# Mutating a minibinder against a death-on-curing family toxin

The binder covers a mostly helical surface of its target, where leucines, isoleucines and a valine lie beside small alanines and glycines, with polar and charged side chains nearby. The target is a death-on-curing family toxin from a type II toxin-antitoxin system of Synechococcaceae, and the binder has 71 residues.

Target sequence: MPEPQWLDRDLVDALHDQSLRLHGGLAGVRDVHVLEAAIASPRNLWAYDGEENLFRLAAHLLVSLAKAHAYSDGNKRIAIISAVAFLGGNGIELSIGAGELVPQTIRAARCREQDRGVEEEAIALWLELSSRMSSS

Starting binder: NNSDGGDSAESQRILARLRFIFNTFLQIFTDSSGLETLIDEIVAFLRENGIDADEFRRDLTQRVKAKRLGQ

Backbone model:
């Protein structure tokens, strides 16, 4: 099985900057180490836990960024955007309005660590269903 | 020393990355006004970096039109 394509820090920062231009908010990284750890987290899940499901990897990235709160603003938005970008870099397009992920992202950001697995599975399922609705 | 025309290869890498970023937001947004703003900002960025943006603007504009028409 081929190794997934991972997002790098520069791409996530670029996506965040563009999100702020469209939606407003303060620029800046509150914590660089937490940001880099969140961006690396799906690769670590793949490498050390053997996770090969792209939707589960994308959900793990989303929840990691949402909980990290690594940017000054737009942390939930960049979590969603990065998951979409990760899947797109791996050849998966979604047919979505991103608004349906917002409540799930808020809940996941606030969840206890013991509930994280359940929240990630729910998001992964939503992402997968949205990809199967896409004909292209 | 490099005869490979580094700005051309570098320009193609920048364009590919910006197209990927744009396509990510295209999947997320449901209305065209935010996407048109994003196109303008991408074009300004390309021009600040000395990259011809005319063909790229046409490509991104067509993608917004195709999304609006359900293609």

All structures and binding effects here come from computation rather than measurement. Each design adds a binder mutation to the reference, meaning the best design so far, which is initially the starting binder.

## Design 1: I21L

What is the net effect of I21L on binding? A predicted loss. In the binder's first helix, I21 rests against target L11 and L15, while the leucine variant has no reliable pose. Both side chains are hydrophobic and equal in size, so shape probably matters here.

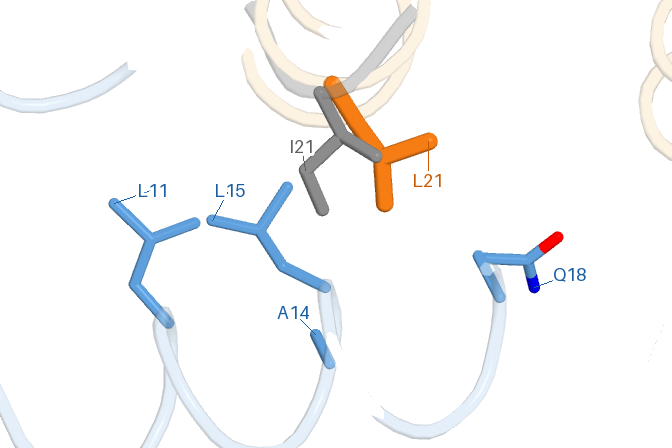
I21L near target L11, A14, L15 and Q18, with the old side chain gray, the new one orange and target residues blue. In every panel, a dashed line is a polar contact in that particular model; some don't hold up in repeat predictions, and the text doesn't count them.

## Design 2: F29Y

Suppose F29Y is introduced: what happens to binding? It is predicted to improve. Tyrosine keeps this loop position's contacts with target L22 and H23 and adds a hydrogen bond to H23, while binder I28 gains contact with target L101. Either addition may help, and this design becomes the reference.

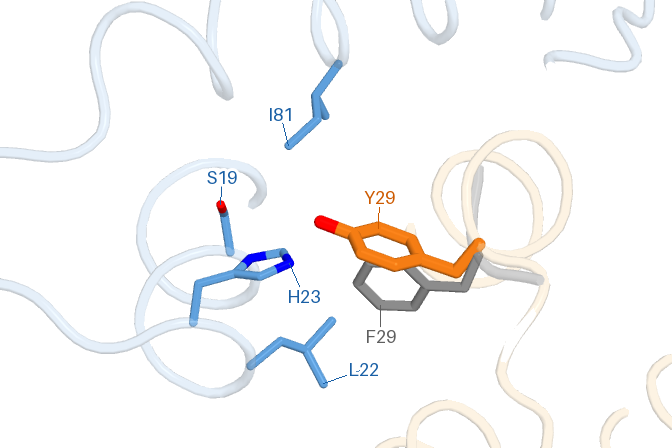
F29Y beside target S19, L22, H23 and I81.

## Design 3: E41R

Would E41R tighten or loosen the grip on the target? Loosen it, by prediction. E41, in the binder's second helix, only grazes target Q18 and R21. The variant cannot be placed with confidence, but repulsion between the new arginine and target R21 is a plausible cause.

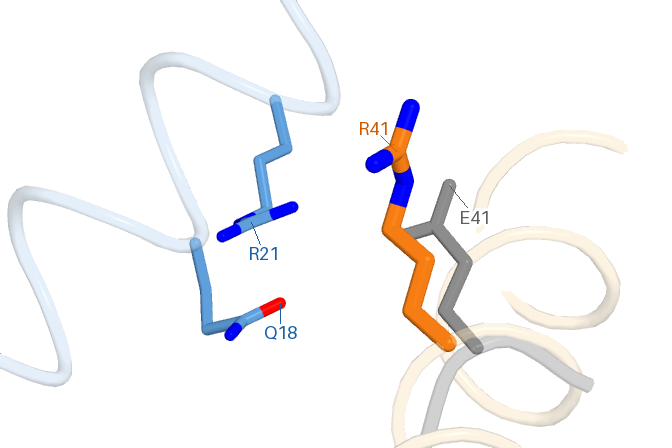
E41R with target Q18 and R21.

## Design 4: I28T

Does I28T hold the target more firmly than the reference does? No, far less firmly in the model. I28, in the binder's first helix, touches target I81, V84 and L101. The variant's pose is uncertain, but a smaller, polar threonine probably suits these oily neighbors poorly.

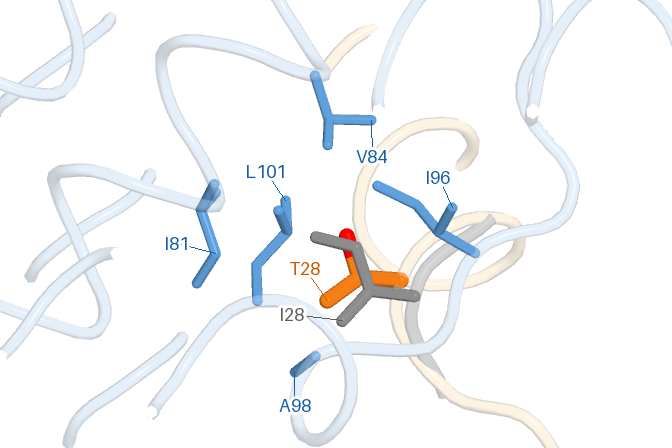
I28T among target I81, V84, I96, A98 and L101.

## Design 5: F20L

Does F20L gain or lose affinity compared with the reference? It gains predicted affinity. On the binder's first helix, leucine keeps phenylalanine's contacts with target A85, G88 and G89 but gives up L11, and binder I28 loses target L101. Lost contacts do not explain a gain, though a smaller side chain may sit more easily here. F20L joins F29Y in the reference.

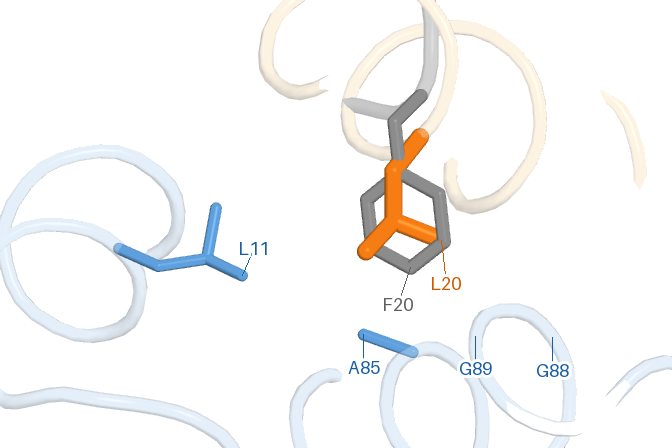
F20L against target L11, A85, G88 and G89.

## Design 6: T24K

Does the T24K variant lose affinity? Yes, the computed loss is large. T24, in the binder's first helix, lies against target V84 and A85. No dependable pose emerges with lysine, whose length and charge probably fit badly against this nonpolar patch.

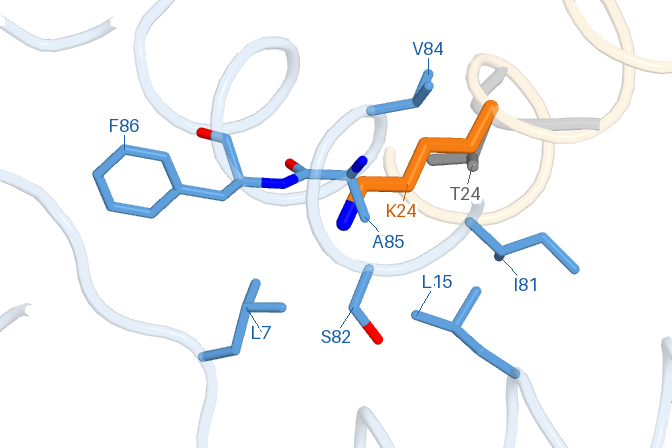
T24K laid onto the earlier design's pose, with target residues including L15, I81, V84 and A85.

## Design 7: T24I

What is the net effect of altering the reference with T24I? A large predicted loss in binding. Isoleucine might seem a match for threonine's partners, target V84 and A85, yet the variant has no convincing placement. Extra bulk or the missing hydroxyl may be responsible.

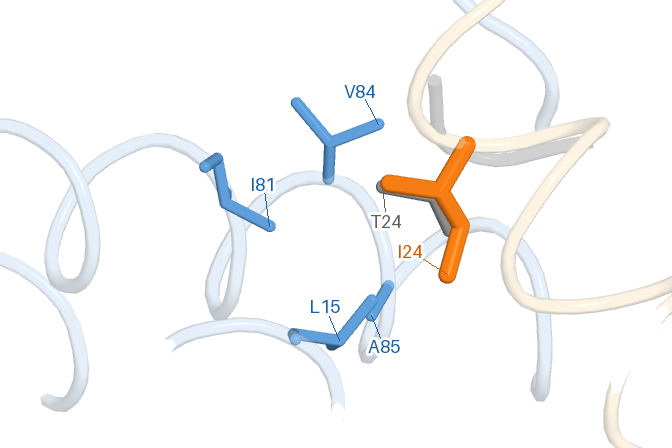
T24I near target L15, I81, V84 and A85.

## Design 8: L20Y

Suppose the binder receives L20Y: how does binding respond? It is expected to weaken sharply. Binder L20 covers target A85, G88 and G89, and the variant's pose is unresolved. Alanine and glycine let a partner approach the backbone closely, which may leave little room for a ring.

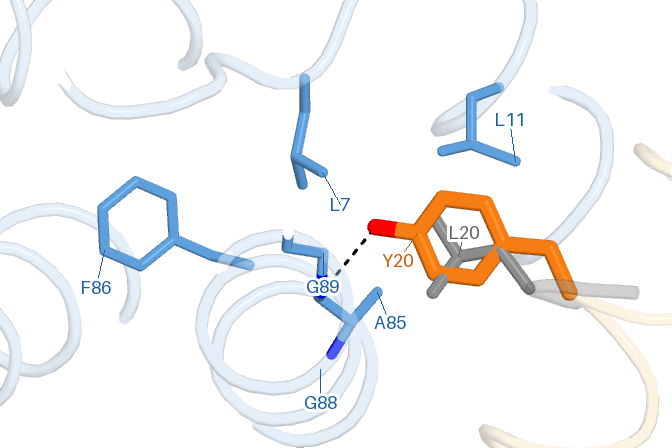
L20Y with target L7, L11, A85, F86, G88 and G89.

## Design 9: I28L

Would I28L tighten or loosen the grip? Tighten it greatly, in the model. Leucine retains isoleucine's contacts with target I81 and V84 and also reaches I80 and A98. Its backbone forms a hydrogen bond with that of target A98, which binder Y29 now touches too. Moving the side chain's branch outward apparently lets this region settle more snugly. The reference now carries F20L, I28L and F29Y.

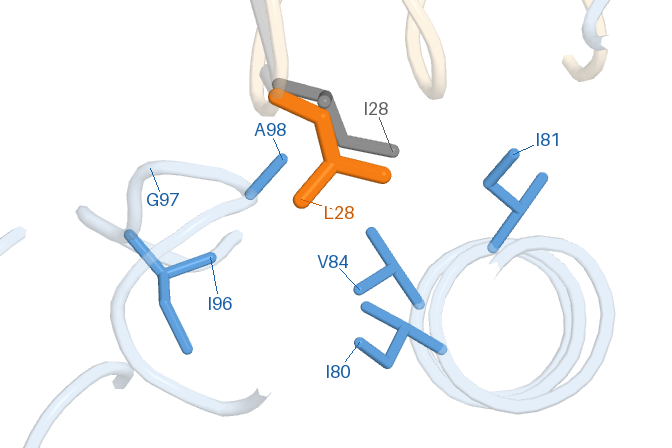
I28L among target I80, I81, V84, I96, G97 and A98.

## Design 10: T30P

Is the target bound more firmly with T30P? No, it is predicted to be held far less firmly. Neither residue at this binder loop position makes lasting contact, but the backbone hydrogen bond between binder L28 and target A98 disappears. Proline restricts the backbone and may distort the neighboring stretch.

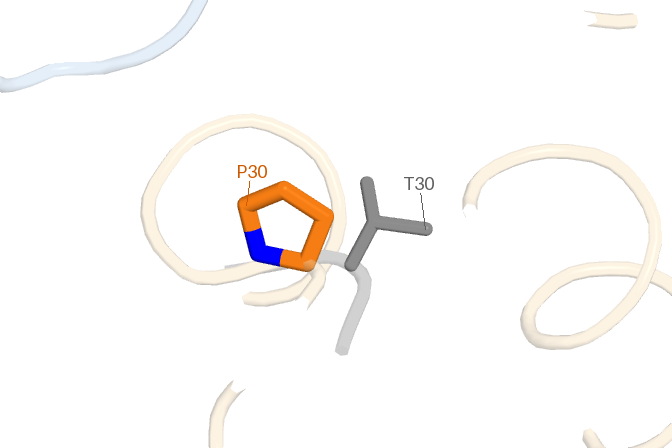
T30P, with no target residue close enough to draw.

## Design 11: D31Y

Does D31Y gain or lose affinity? Neither, as computed affinity stays about the same. Neither aspartate nor tyrosine steadily touches the target from this binder loop position, so the ring seems to add nothing. The reference keeps D31.

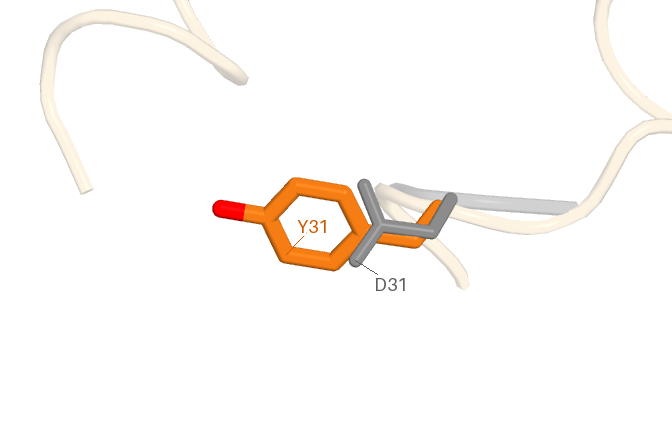
D31Y, with no target residue near enough to show.

## Design 12: E41W

Does the E41W variant lose affinity? Yes, by prediction. In the current reference, binder E41 forms a salt bridge with target R21. Tryptophan leans on target Q18 instead, which apparently does not make up for the lost charge pair.

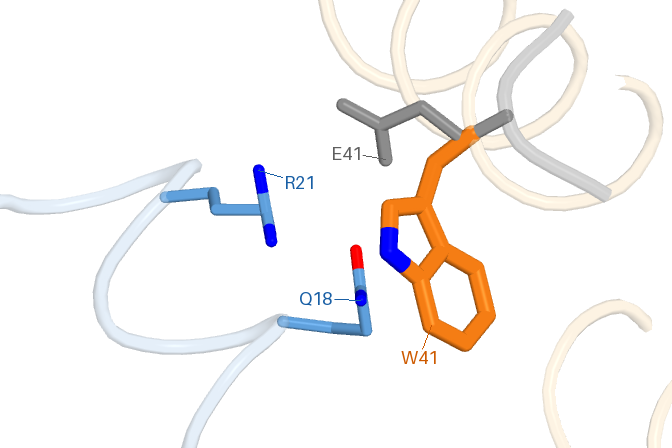
E41W beside target Q18 and R21.

## Design 13: Q27H

What does Q27H do to binding overall? It brings a predicted loss. Q27, in the binder's first helix, touches target E93 and hydrogen bonds to the backbone of target L94. Histidine keeps the contact but loses the bond, perhaps because its ring cannot match the reach of glutamine's flexible side chain.

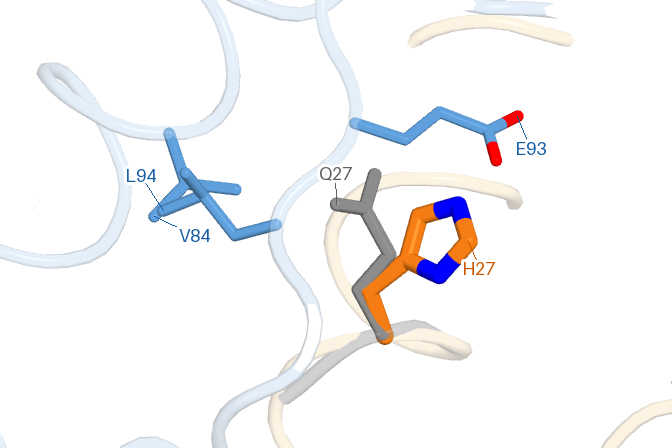
Q27H with target V84, E93 and L94.

## Design 14: L20Y

Suppose L20Y is introduced with binder L28 now in place: what happens? Modelled binding weakens greatly. Where leucine covers target A85, G88 and G89, tyrosine lies against L11 and A85 and hydrogen bonds to the backbone of A85 and G89. Binder T24 gains target L15, but binder E41's salt bridge with target R21 becomes a simple contact. The ring may shift the binder at a cost the new bonds cannot repay.

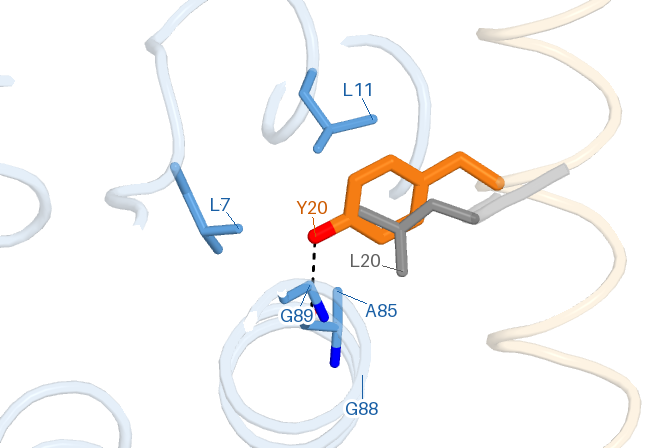
L20Y near target L7, L11, A85, G88 and G89.

## Design 15: E41Q

Would E41Q tighten or loosen the binder's hold? Loosen it markedly, by prediction. Glutamine still touches target R21 but cannot form glutamate's salt bridge. Because the two side chains are similar in size, the negative charge is probably what counts.

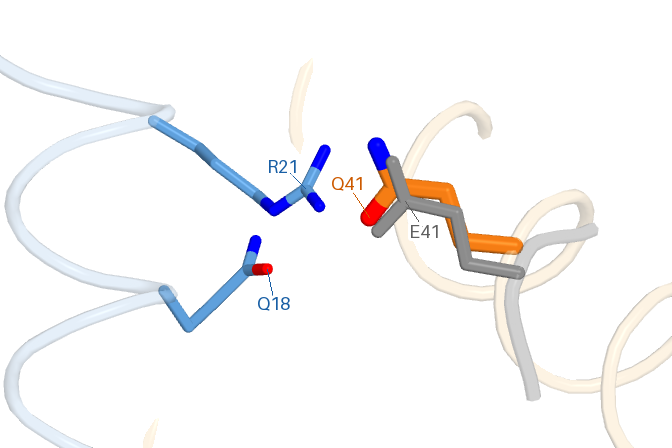
E41Q next to target Q18 and R21.

## Design 16: R17Y

Does R17Y leave the target more firmly bound? No, much less firmly in the model. R17, in the binder's first helix, forms a salt bridge with target D8 and rests on target L11. Tyrosine still touches L11 and hydrogen bonds to its backbone and to D8, yet these neutral bonds seem a poor substitute for paired charges.

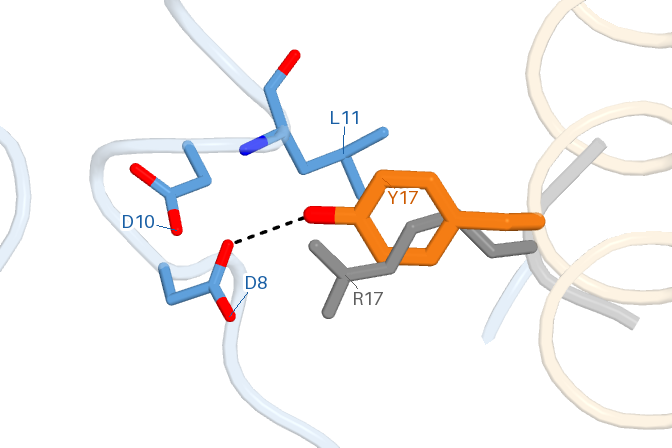
R17Y with target D8, D10 and L11.

## Design 17: F25D

Is affinity gained or lost with F25D? A great deal is predicted to be lost. From the binder's first helix, F25 spans target L15, Q18, S19, L22 and I81. The variant has no trustworthy pose, but aspartate would likely strip away this packing and bury a charge.

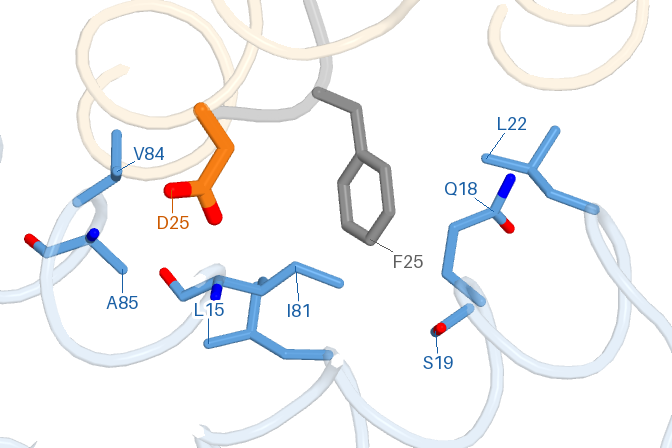
F25D laid onto the earlier design's pose, with target residues including L15, Q18, S19, L22 and I81.

## Design 18: Y29F

Does the Y29F variant lose affinity? Yes, computed affinity falls steeply. Binder Y29 touches target L22, H23, I81 and A98, whereas phenylalanine keeps only L22 and H23. Binder L28 also loses its backbone bond to target A98. Tyrosine shows no hydrogen bond to target H23 in this reference, so its hydroxyl may help mainly by seating the loop.

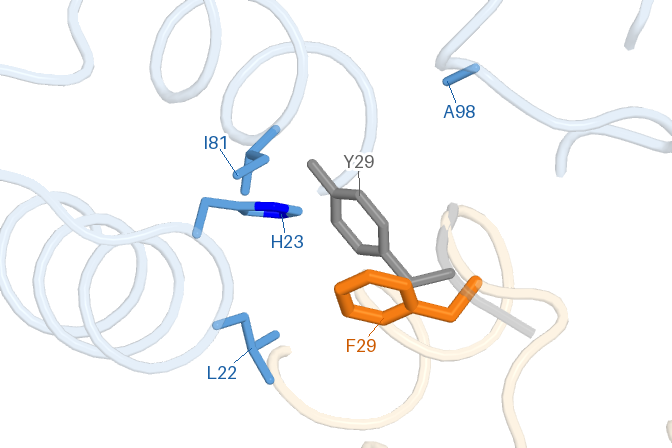
Y29F among target L22, H23, I81 and A98.

## Design 19: T24I

What is the net effect of T24I on a reference carrying L28? A large loss in predicted binding. Binder T24 now nestles against target I81, V84 and A85, and the variant cannot be placed reliably. Lysine and isoleucine are both larger than threonine, which suggests that space is tight.

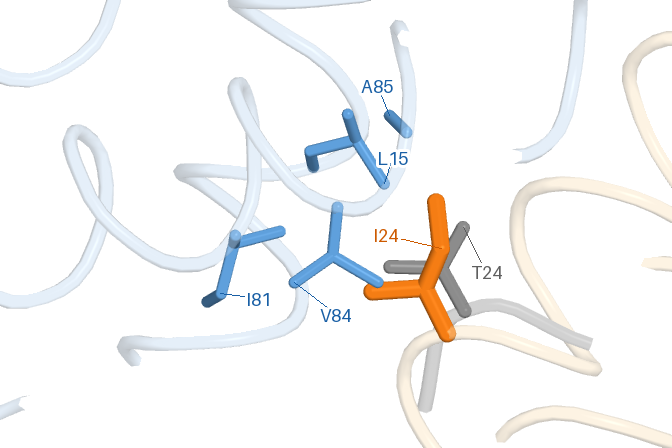
T24I against target L15, I81, V84 and A85.

## What this target wants from a binder

The best design overall is design 9, which combines F20L, I28L and F29Y. Its predicted binding is far better than the starting binder's, and its interface is modelled with confidence.

Final binder: NNSDGGDSAESQRILARLRLIFNTFLQLYTDSSGLETLIDEIVAFLRENGIDADEFRRDLTQRVKAKRLGQ

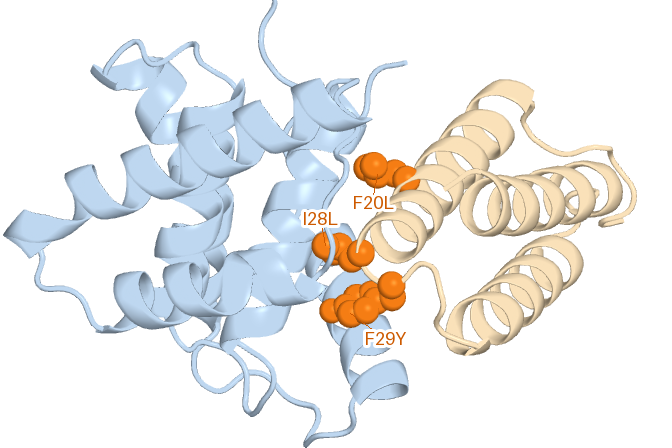
The whole final complex, with the target pale blue, the binder pale orange and the F20L, I28L and F29Y side chains as orange spheres.

The predictions favor a closely fitted, largely hydrophobic face on the binder's first helix. That means leucine at 20 over target A85, G88 and G89, isoleucine at 21 against target L11 and L15, a compact threonine at 24 and a broad phenylalanine at 25. Leucine at 28 and tyrosine at 29, in the adjoining loop, both reach target I81 and A98.

Around this face, they favor matched polar partners: binder R17 with target D8, binder E41 with target R21, and binder Q27 with the backbone of target L94. In the binder, they disfavor aromatic rings at 20, leucine at 21, larger residues at 24, small polar or charged ones at 25 and 28, removal of the hydroxyl at 29, proline at 30, and the loss of either salt bridge.